# Minibinder interface with a Pirellulaceae carboxypeptidase regulatory-like domain-containing protein

Target sequence, possibly one domain of the protein: MYRNQLRSRSAPTLTFSLAALAIACLTGCGGEASRNPGVEVYPTKVKVTYKGGPIEGALVSLNSTEAQRSASGVTDAEGFAVLTTFDYGDGAIPGAHEVKISKDVMETVREANPDDPMSAAVVRPKHLLPQRYGAFKTSGLTASVTPGENQLDFELKD

Starting binder, 85 residues: QEEIDYSLYLESYKDYFKYQFSQEPDDEKEALKEFIKEFKKFKKSGGSSKKDFKKFLKEMAESFKYKYPPEFSNYFKQVLSQLDQ

Computed backbone of the complex, before any changes:
């Protein structure tokens, strides 16, 4: 059982010891804070295509059904999203995942009238991908993440 | 119309984020509670410009980044990216 509270102010003299410094190494690669609490994750890259081409700016989310932990990323100009769970680009927890993919832009469907204090704008999302893909329960998309490098491909259909 | 008061858009954006959060399988209730609390503080602060709203979204994205599953922060970032256009 380790107690950090006594070392938070005067961790002095710990240029040894690999017992103390090894504990620091075990809690974070490079000594600064990894946000990973010790859970295995594996690099995971997702390619998304729609209507025969890559789709940029799509939000891709994987949710581990056993761990209840999500990984997500946004697709680049070539349609690739690098997933993050804890530390940027670290990937996803191994096992089965449900998947959702969305790309929404906010559109004004009724302008505010600044001369009328009762007039408010109405803004709602315009779904640039079929809306069913934007929720885990309706997307029909799944993935399996395994140890090692993972590349997942999703071709979205109308 | 770059002088449109963004306070007139805020309820629609609040409804958008509430809907998106409700689609998440995990932590949606806690994330929503915190978002609504911070949104009320933002409205009460009197921020009304596009710049004020962008700052709010940046703060929300950073605050949520490691508290909740990453998609919550990404919803804020997605809207922010659109507003930066």
């Amino acid at each position: 059982m380790y107690r950090n509270q006594l070392r938070s102010r005067s961790a002095p003299t710990l240029t040894f010891s690999l017992a103390a410094l090894a504990i620091a190494c075990l809690t974070g690669c490079g000594g600064e804070a990894s946000r990973n609490p010790g859970v295995e994750v594996y690099p995971t890259k997702v390619k998304v295509t729609y209507k025969g081409g890559p789709i940029e700016g799509a939000l891709v989310s994987l949710n581990s059904t056993e761990a209840q932990r999500s990984a997500s990323g946004v697709t680049d100009a070539e349609g690739f999203a690098v997933l993050t769970t804890f530390d940027y680009g670290d990937g996803a927890i191994p096992g089965a995942h449900e998947v959702k993919i969305s790309k929404d832009v906010m559109e004004t469907v009724r302008e505010a009238n600044p001369d009328d204090p009762m007039s408010a704008a109405v803004v709602r999302p315009k779904h640039l991908l079929p809306q069913r893909y934007g929720a885990f329960k309706t997307s029909g998309l799944t993935a399996s993440v395994t140890p090692g490098e993972n590349q997942l491909d999703f071709e979205l259909k109308d | 119309q770059e002088e449109i008061d963004y306070s007139l858009y805020l309820e629609s954006y609040k409804d958008y984020f509430k809907y998106q959060f409700s689609q998440e399988p995990d932590d949606e209730k806690e994330a929503l509670k915190e978002f609504i609390k911070e949104f009320k503080k933002f409205k009460k602060s009197g921020g009304s410009s596009k710049k004020d709203f962008k700052k709010f979204l940046k703060e929300m994205a950073e605050s949520f980044k490691y508290k909740y599953p990453p998609e919550f922060s990404n919803y804020f970032k997605q809207v922010l990216s659109q507003l930066d256009q």

The site is mostly a surface of target strands, bordered by loops. Binder helix 1 lies along target M106, V123 and P125, and the loop after it reaches target K100 and F136. Helix 4 crosses target L59, S70 and S72, while helix 3 meets target R35.

All structures and binding effects here are computed, not measured. Each step changes the running best, and residues belong to the binder unless labelled as target.

## Helices 1 and 3 and the loop after helix 1

At first look, Y9I+Y66E is predicted to hurt binding, so the starting design stays. Y9 hydrogen-bonds to target E111 and rests on target A121 and V123, while Y66 hydrogen-bonds to target R35. The variant cannot be placed reliably, leaving it unclear which tyrosine is missed.

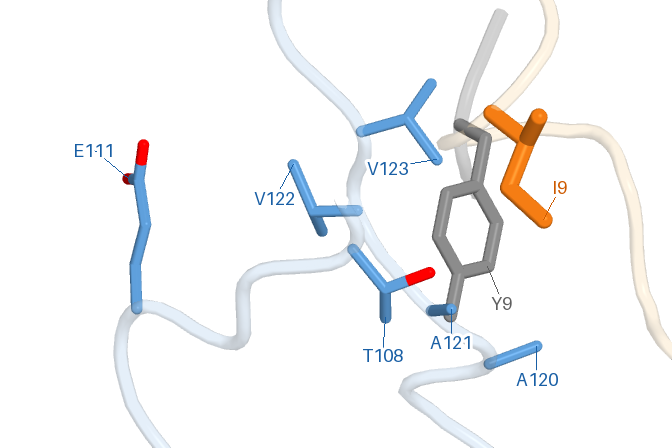
Y9I near target E111, A121 and V123, with the old side chain gray, the new one orange and target residues blue. The close-ups each come from a single predicted structure, whose polar contacts are dashed; the text counts only contacts that most of the models share.

For predicted binding, D26Y+K58R is beneficial and becomes the running best. In the loop, D26 only grazes target Q68, whereas Y26 lies against target S70. Position 58 in helix 3 makes no lasting target contact either way. The ring's greater reach is a plausible cause, though the changes are not tested separately.

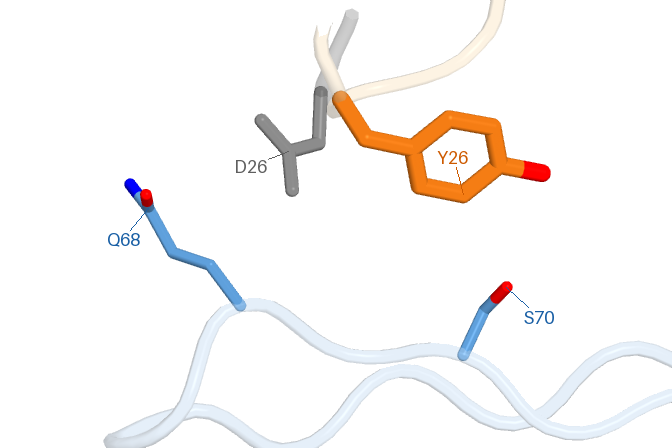
D26Y with target Q68 and S70.

The computed effect of L8I+Y66R is about nil, and it is not kept. Position 8 trades target A112 and a backbone hydrogen bond with target A121 for packing against target A120 and A121. R66 leaves target R35, Y9 loses its bond to target E111, and Y26 gains contact with target N63 and Q68. These gains and losses may cancel.

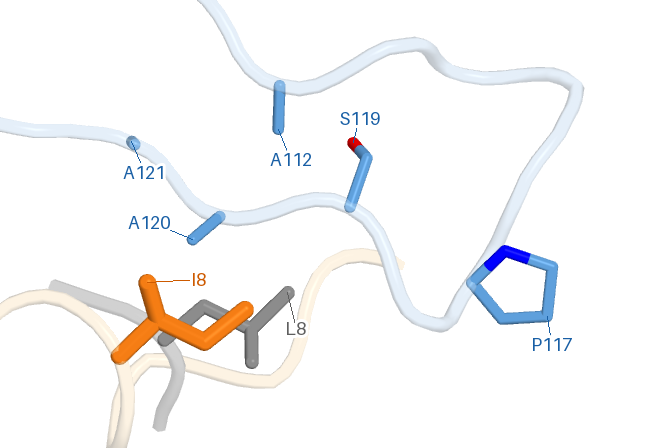
L8I with target A112, A120 and A121.

## Helix 4 and its neighbours on the target strands

The E24R+Y26F+E71R complex is modelled as far less tight than that of the running best, with no dependable pose. Beforehand, E24 forms a salt bridge with target K100, Y26 touches target S70, and E71 hydrogen-bonds to target S70 and S72. Placing arginine opposite a lysine is one likely cost.

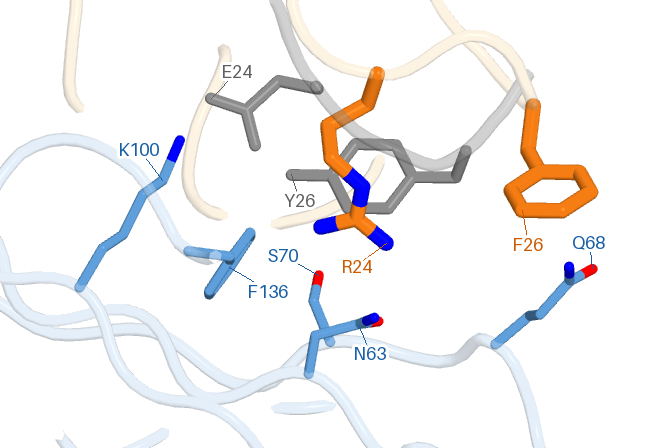
Y26F and E24R laid onto the earlier design's pose, with target N63, S70 and K100.

The P25Y+Q78W mutant is expected to bind far less avidly than the running best. P25 sits against target F136, and Q78 hydrogen-bonds to the backbone of target G57. Large rings may not fit these places, but the variant's placement is too uncertain to tell.

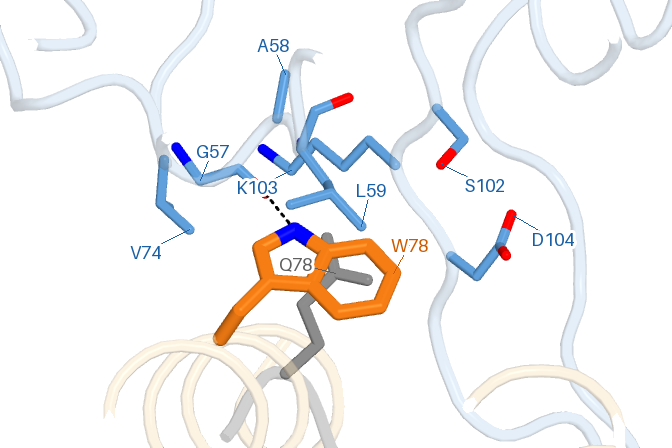
Q78W with target G57, L59 and S102.

On a quick reading, Y13F+Y66F+N74P hurts predicted binding badly and leaves no trustworthy complex. Y13 covers target M106 and V123, Y66 meets target R35, and N74 touches target L59 and V74 while hydrogen-bonding to target S72. Proline lacks that polar side chain and may also distort helix 4.

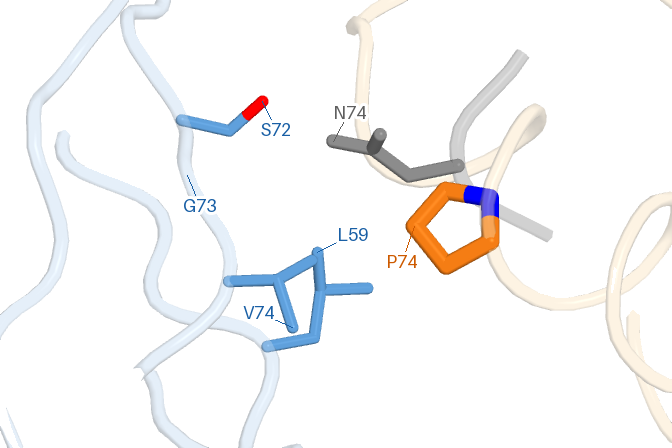
N74P with target L59, S72 and V74.

Y16L+Y66Q is harmful to modelled binding. L16 still touches target M106 and P125, but Q66 hardly reaches target R35. The binder shifts, gaining hydrogen bonds to the backbone of target S72 and S102 while losing the S12 bond to target V123 and the N74 contact with target L59. The new fit is presumably poorer.

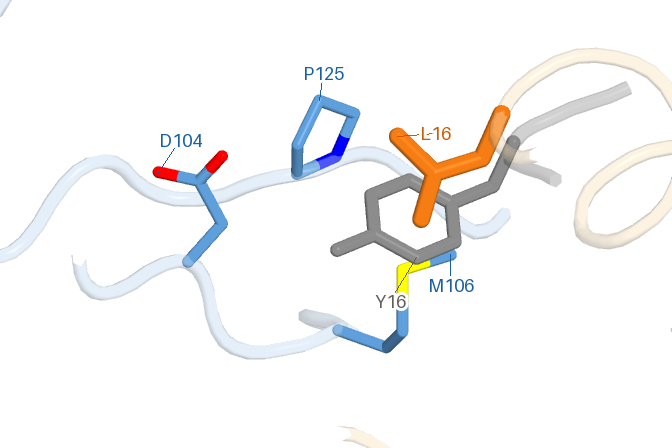
Y16L with target D104, M106 and P125.

The prediction for P25L+E71Q+Q78E is a decrease in binding. The original residues engage target F136, target S70 and S72, and the backbone of target G57, respectively. Glutamate at 78 cannot donate a hydrogen bond as glutamine does, although without a reliable pose the cause remains open.

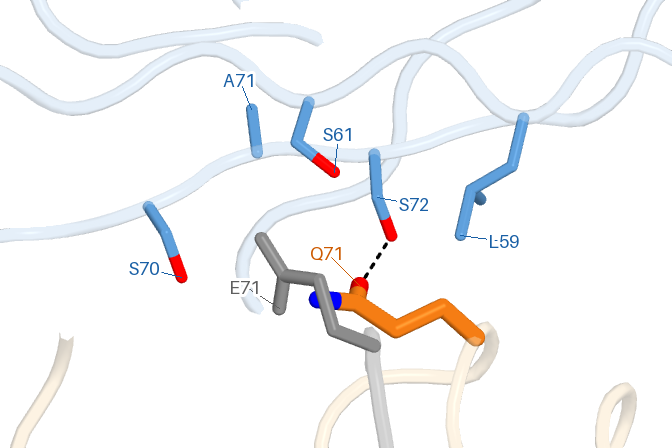
E71Q with target S61, S70 and S72.

## Helix 1 and the polar contacts across the sheet

The E2S+D5N+F17L complex is predicted to be tighter, and this variant becomes the running best. None of these helix 1 positions holds a target contact before or after. Elsewhere, Y16 gains a hydrogen bond to target D104 and Y26 one to target N63, while N74 leaves target L59 and Q78 loses its bond to target G57. The benefit appears indirect.

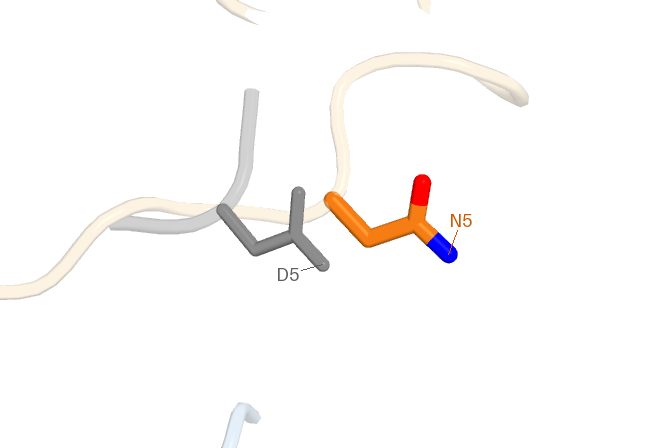
D5N, with no target residue close enough to draw.

The E24S+S73A mutant is expected to bind much less avidly than the running best, and has no credible pose. S73 makes no persistent target contact, whereas E24 pairs with target K100. Short, neutral serine cannot replace that salt bridge, but S73A may contribute too.

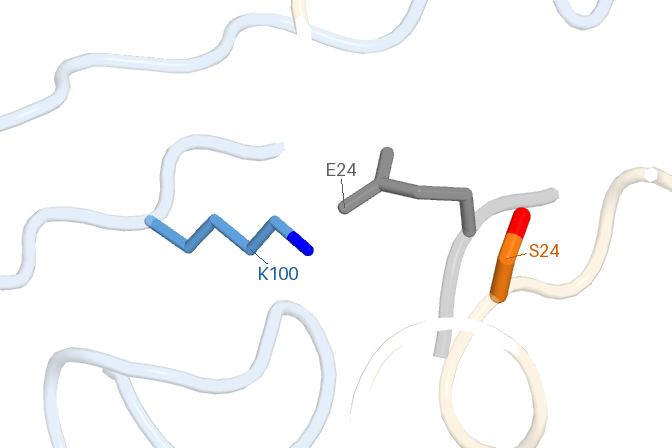
E24S with target K100.

In brief, Y26H+Q82N seems to hurt computed binding. H26 keeps the hydrogen bond to target N63 and adds one to the backbone of target Q68, but no longer covers target R69 and S70. The shorter N82 bonds to the target backbone at D104 instead of M106, and the binder shifts. Reduced reach at either position could be responsible.

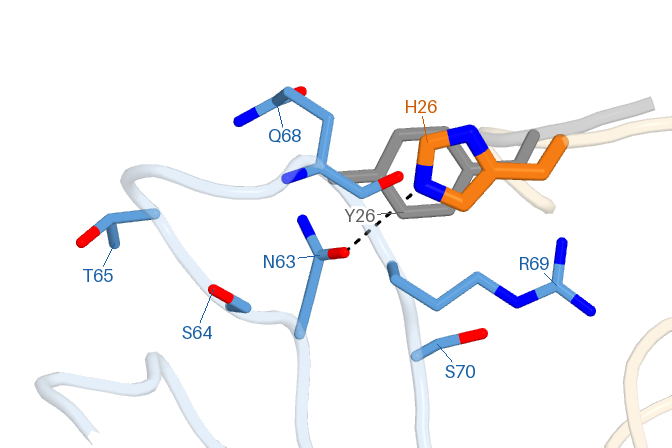
Y26H with target N63, Q68, R69 and S70.

For modelled binding, Q20K+N74D is beneficial and is carried forward. Q20 only brushes target D104, while K20 forms a salt bridge with it. D74 keeps target V74 and regains target L59 and the hydrogen bond to target S72, and nearby E71 gains a bond to target S61. Better polar pairing on either helix could explain the gain.

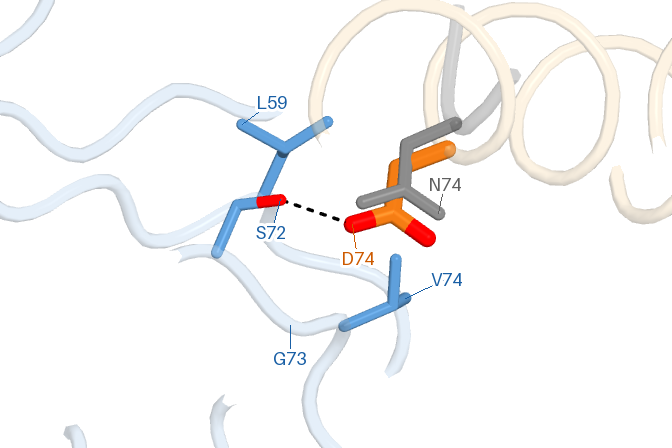
N74D with target L59, S72 and V74.

The computed result for S12Y+E71A is a drop in binding. Y12 stays against target V123 but loses serine's hydrogen bond to its backbone. A71 keeps only the backbone bond to target S72, giving up those to target S61 and S70. New contacts from Q23 to target K100 and from P25 to target N63 apparently do not compensate.

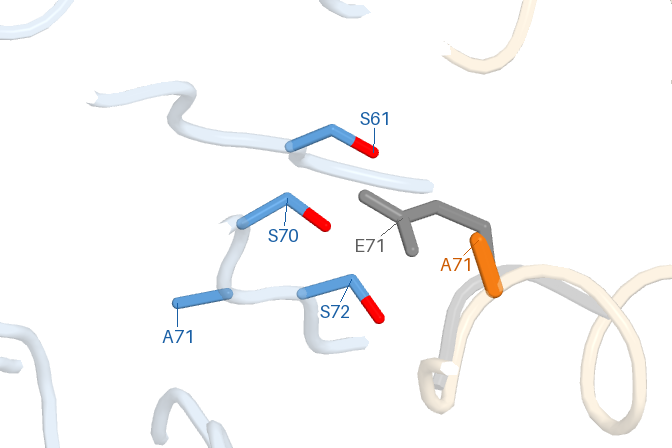
E71A with target S61, S70 and S72.

## The helix 3–4 turn and the edge of helix 1

The D27S+Y68M complex is predicted to be far weaker than that of the running best, with no settled pose. Both positions are in loops: D27 has no regular target partner, and Y68 just skims target R35. The contacts do not explain this loss.

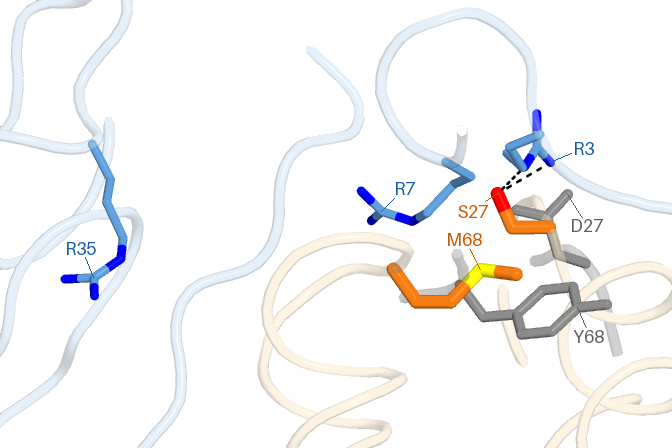
Y68M and D27S with target R3, R7 and R35.

The S12K+K65F mutant is expected to bind more avidly and becomes the running best. K65 scarcely meets target R35, whereas F65 makes a backbone hydrogen bond to it and nestles among target R35, T84, D87 and Y88. K12 touches target V123 without serine's hydrogen bond, and Y9 leaves target A121. The new aromatic packing is the likelier source of the gain, and the dispensable serine bond points to E71A as the problem in S12Y+E71A.

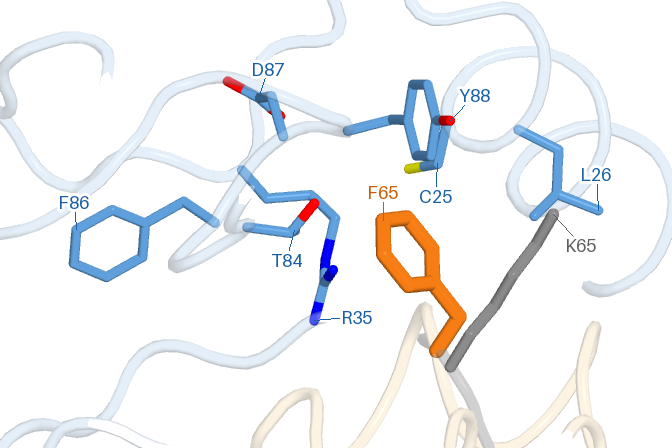
K65F with target R35, T84, D87 and Y88.

At a glance, P69G+S73A greatly hurts predicted binding. P69 grazes target S70, G69 grazes target R35, and position 73 remains without a steady partner. However, Y26 loses target R69 and S70, and F65 loses target D87. Glycine may loosen the turn that positions the helices.

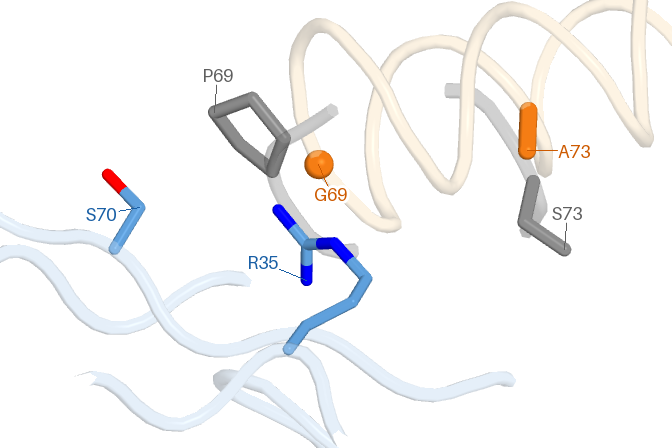
P69G and S73A with target R35 and S70.

L8G+P69G is very harmful to computed binding. Position 8 has no stable target contact before or after, and position 69 loses its faint touch on target S70. Y9 regains target A121 and K20 bonds to target S102, but Y26, F65 and P70 lose target S70, D87 and A71, respectively. Similar losses in both P69G steps suggest that proline's rigidity matters, though neither isolates it.

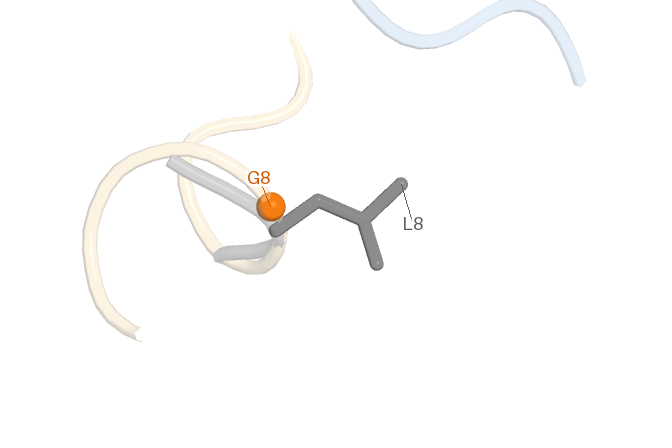
L8G with the old binder laid onto the new pose and no target residue close enough to draw.

## The whole interface

The overall best is the design from the S12K+K65F step, which carries E2S+D5N+S12K+F17L+Q20K+D26Y+K58R+K65F+N74D. It is predicted to bind far better than the start, with a confidently modelled interface.

Final sequence: QSEINYSLYLEKYKDYLKYKFSQEPYDEKEALKEFIKEFKKFKKSGGSSKKDFKKFLREMAESFFYKYPPEFSDYFKQVLSQLDQ

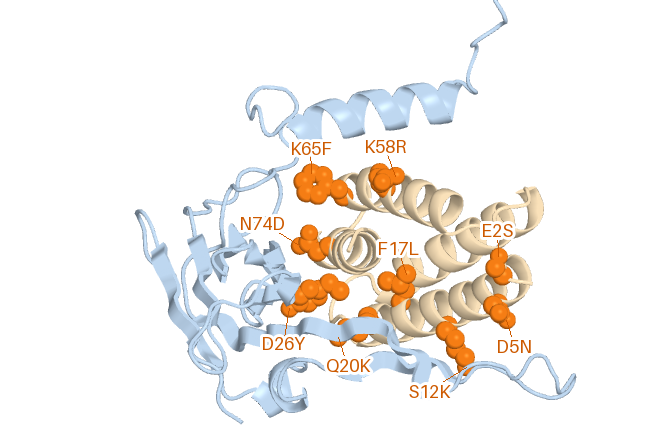
The final complex, with the target pale blue, the binder pale orange and side chains that differ from the start as orange spheres.

The predictions favor aromatic side chains around the site: Y9, Y13 and Y16 over the hydrophobic patch of target M106, V123 and P125, Y26 across target N63 and Q68 to S70, and F65 among target R35, T84, D87 and Y88. They also favor complementary charges, with K20 opposite target D104 and E24 opposite target K100, alongside a compact P25 against target F136.

On helix 4, they favor hydrogen-bonding side chains: acidic E71 and D74 for the target's serines, and glutamines at 78 and 82 for the backbone of target G57 and M106.

They disfavor removing or reversing the charges at 24 and 71, bulky rings at 25 and 78, proline at 74, and replacing Y68 or P69 in the turn. Each of these cautions comes from combined changes, so the share of any single residue remains an inference.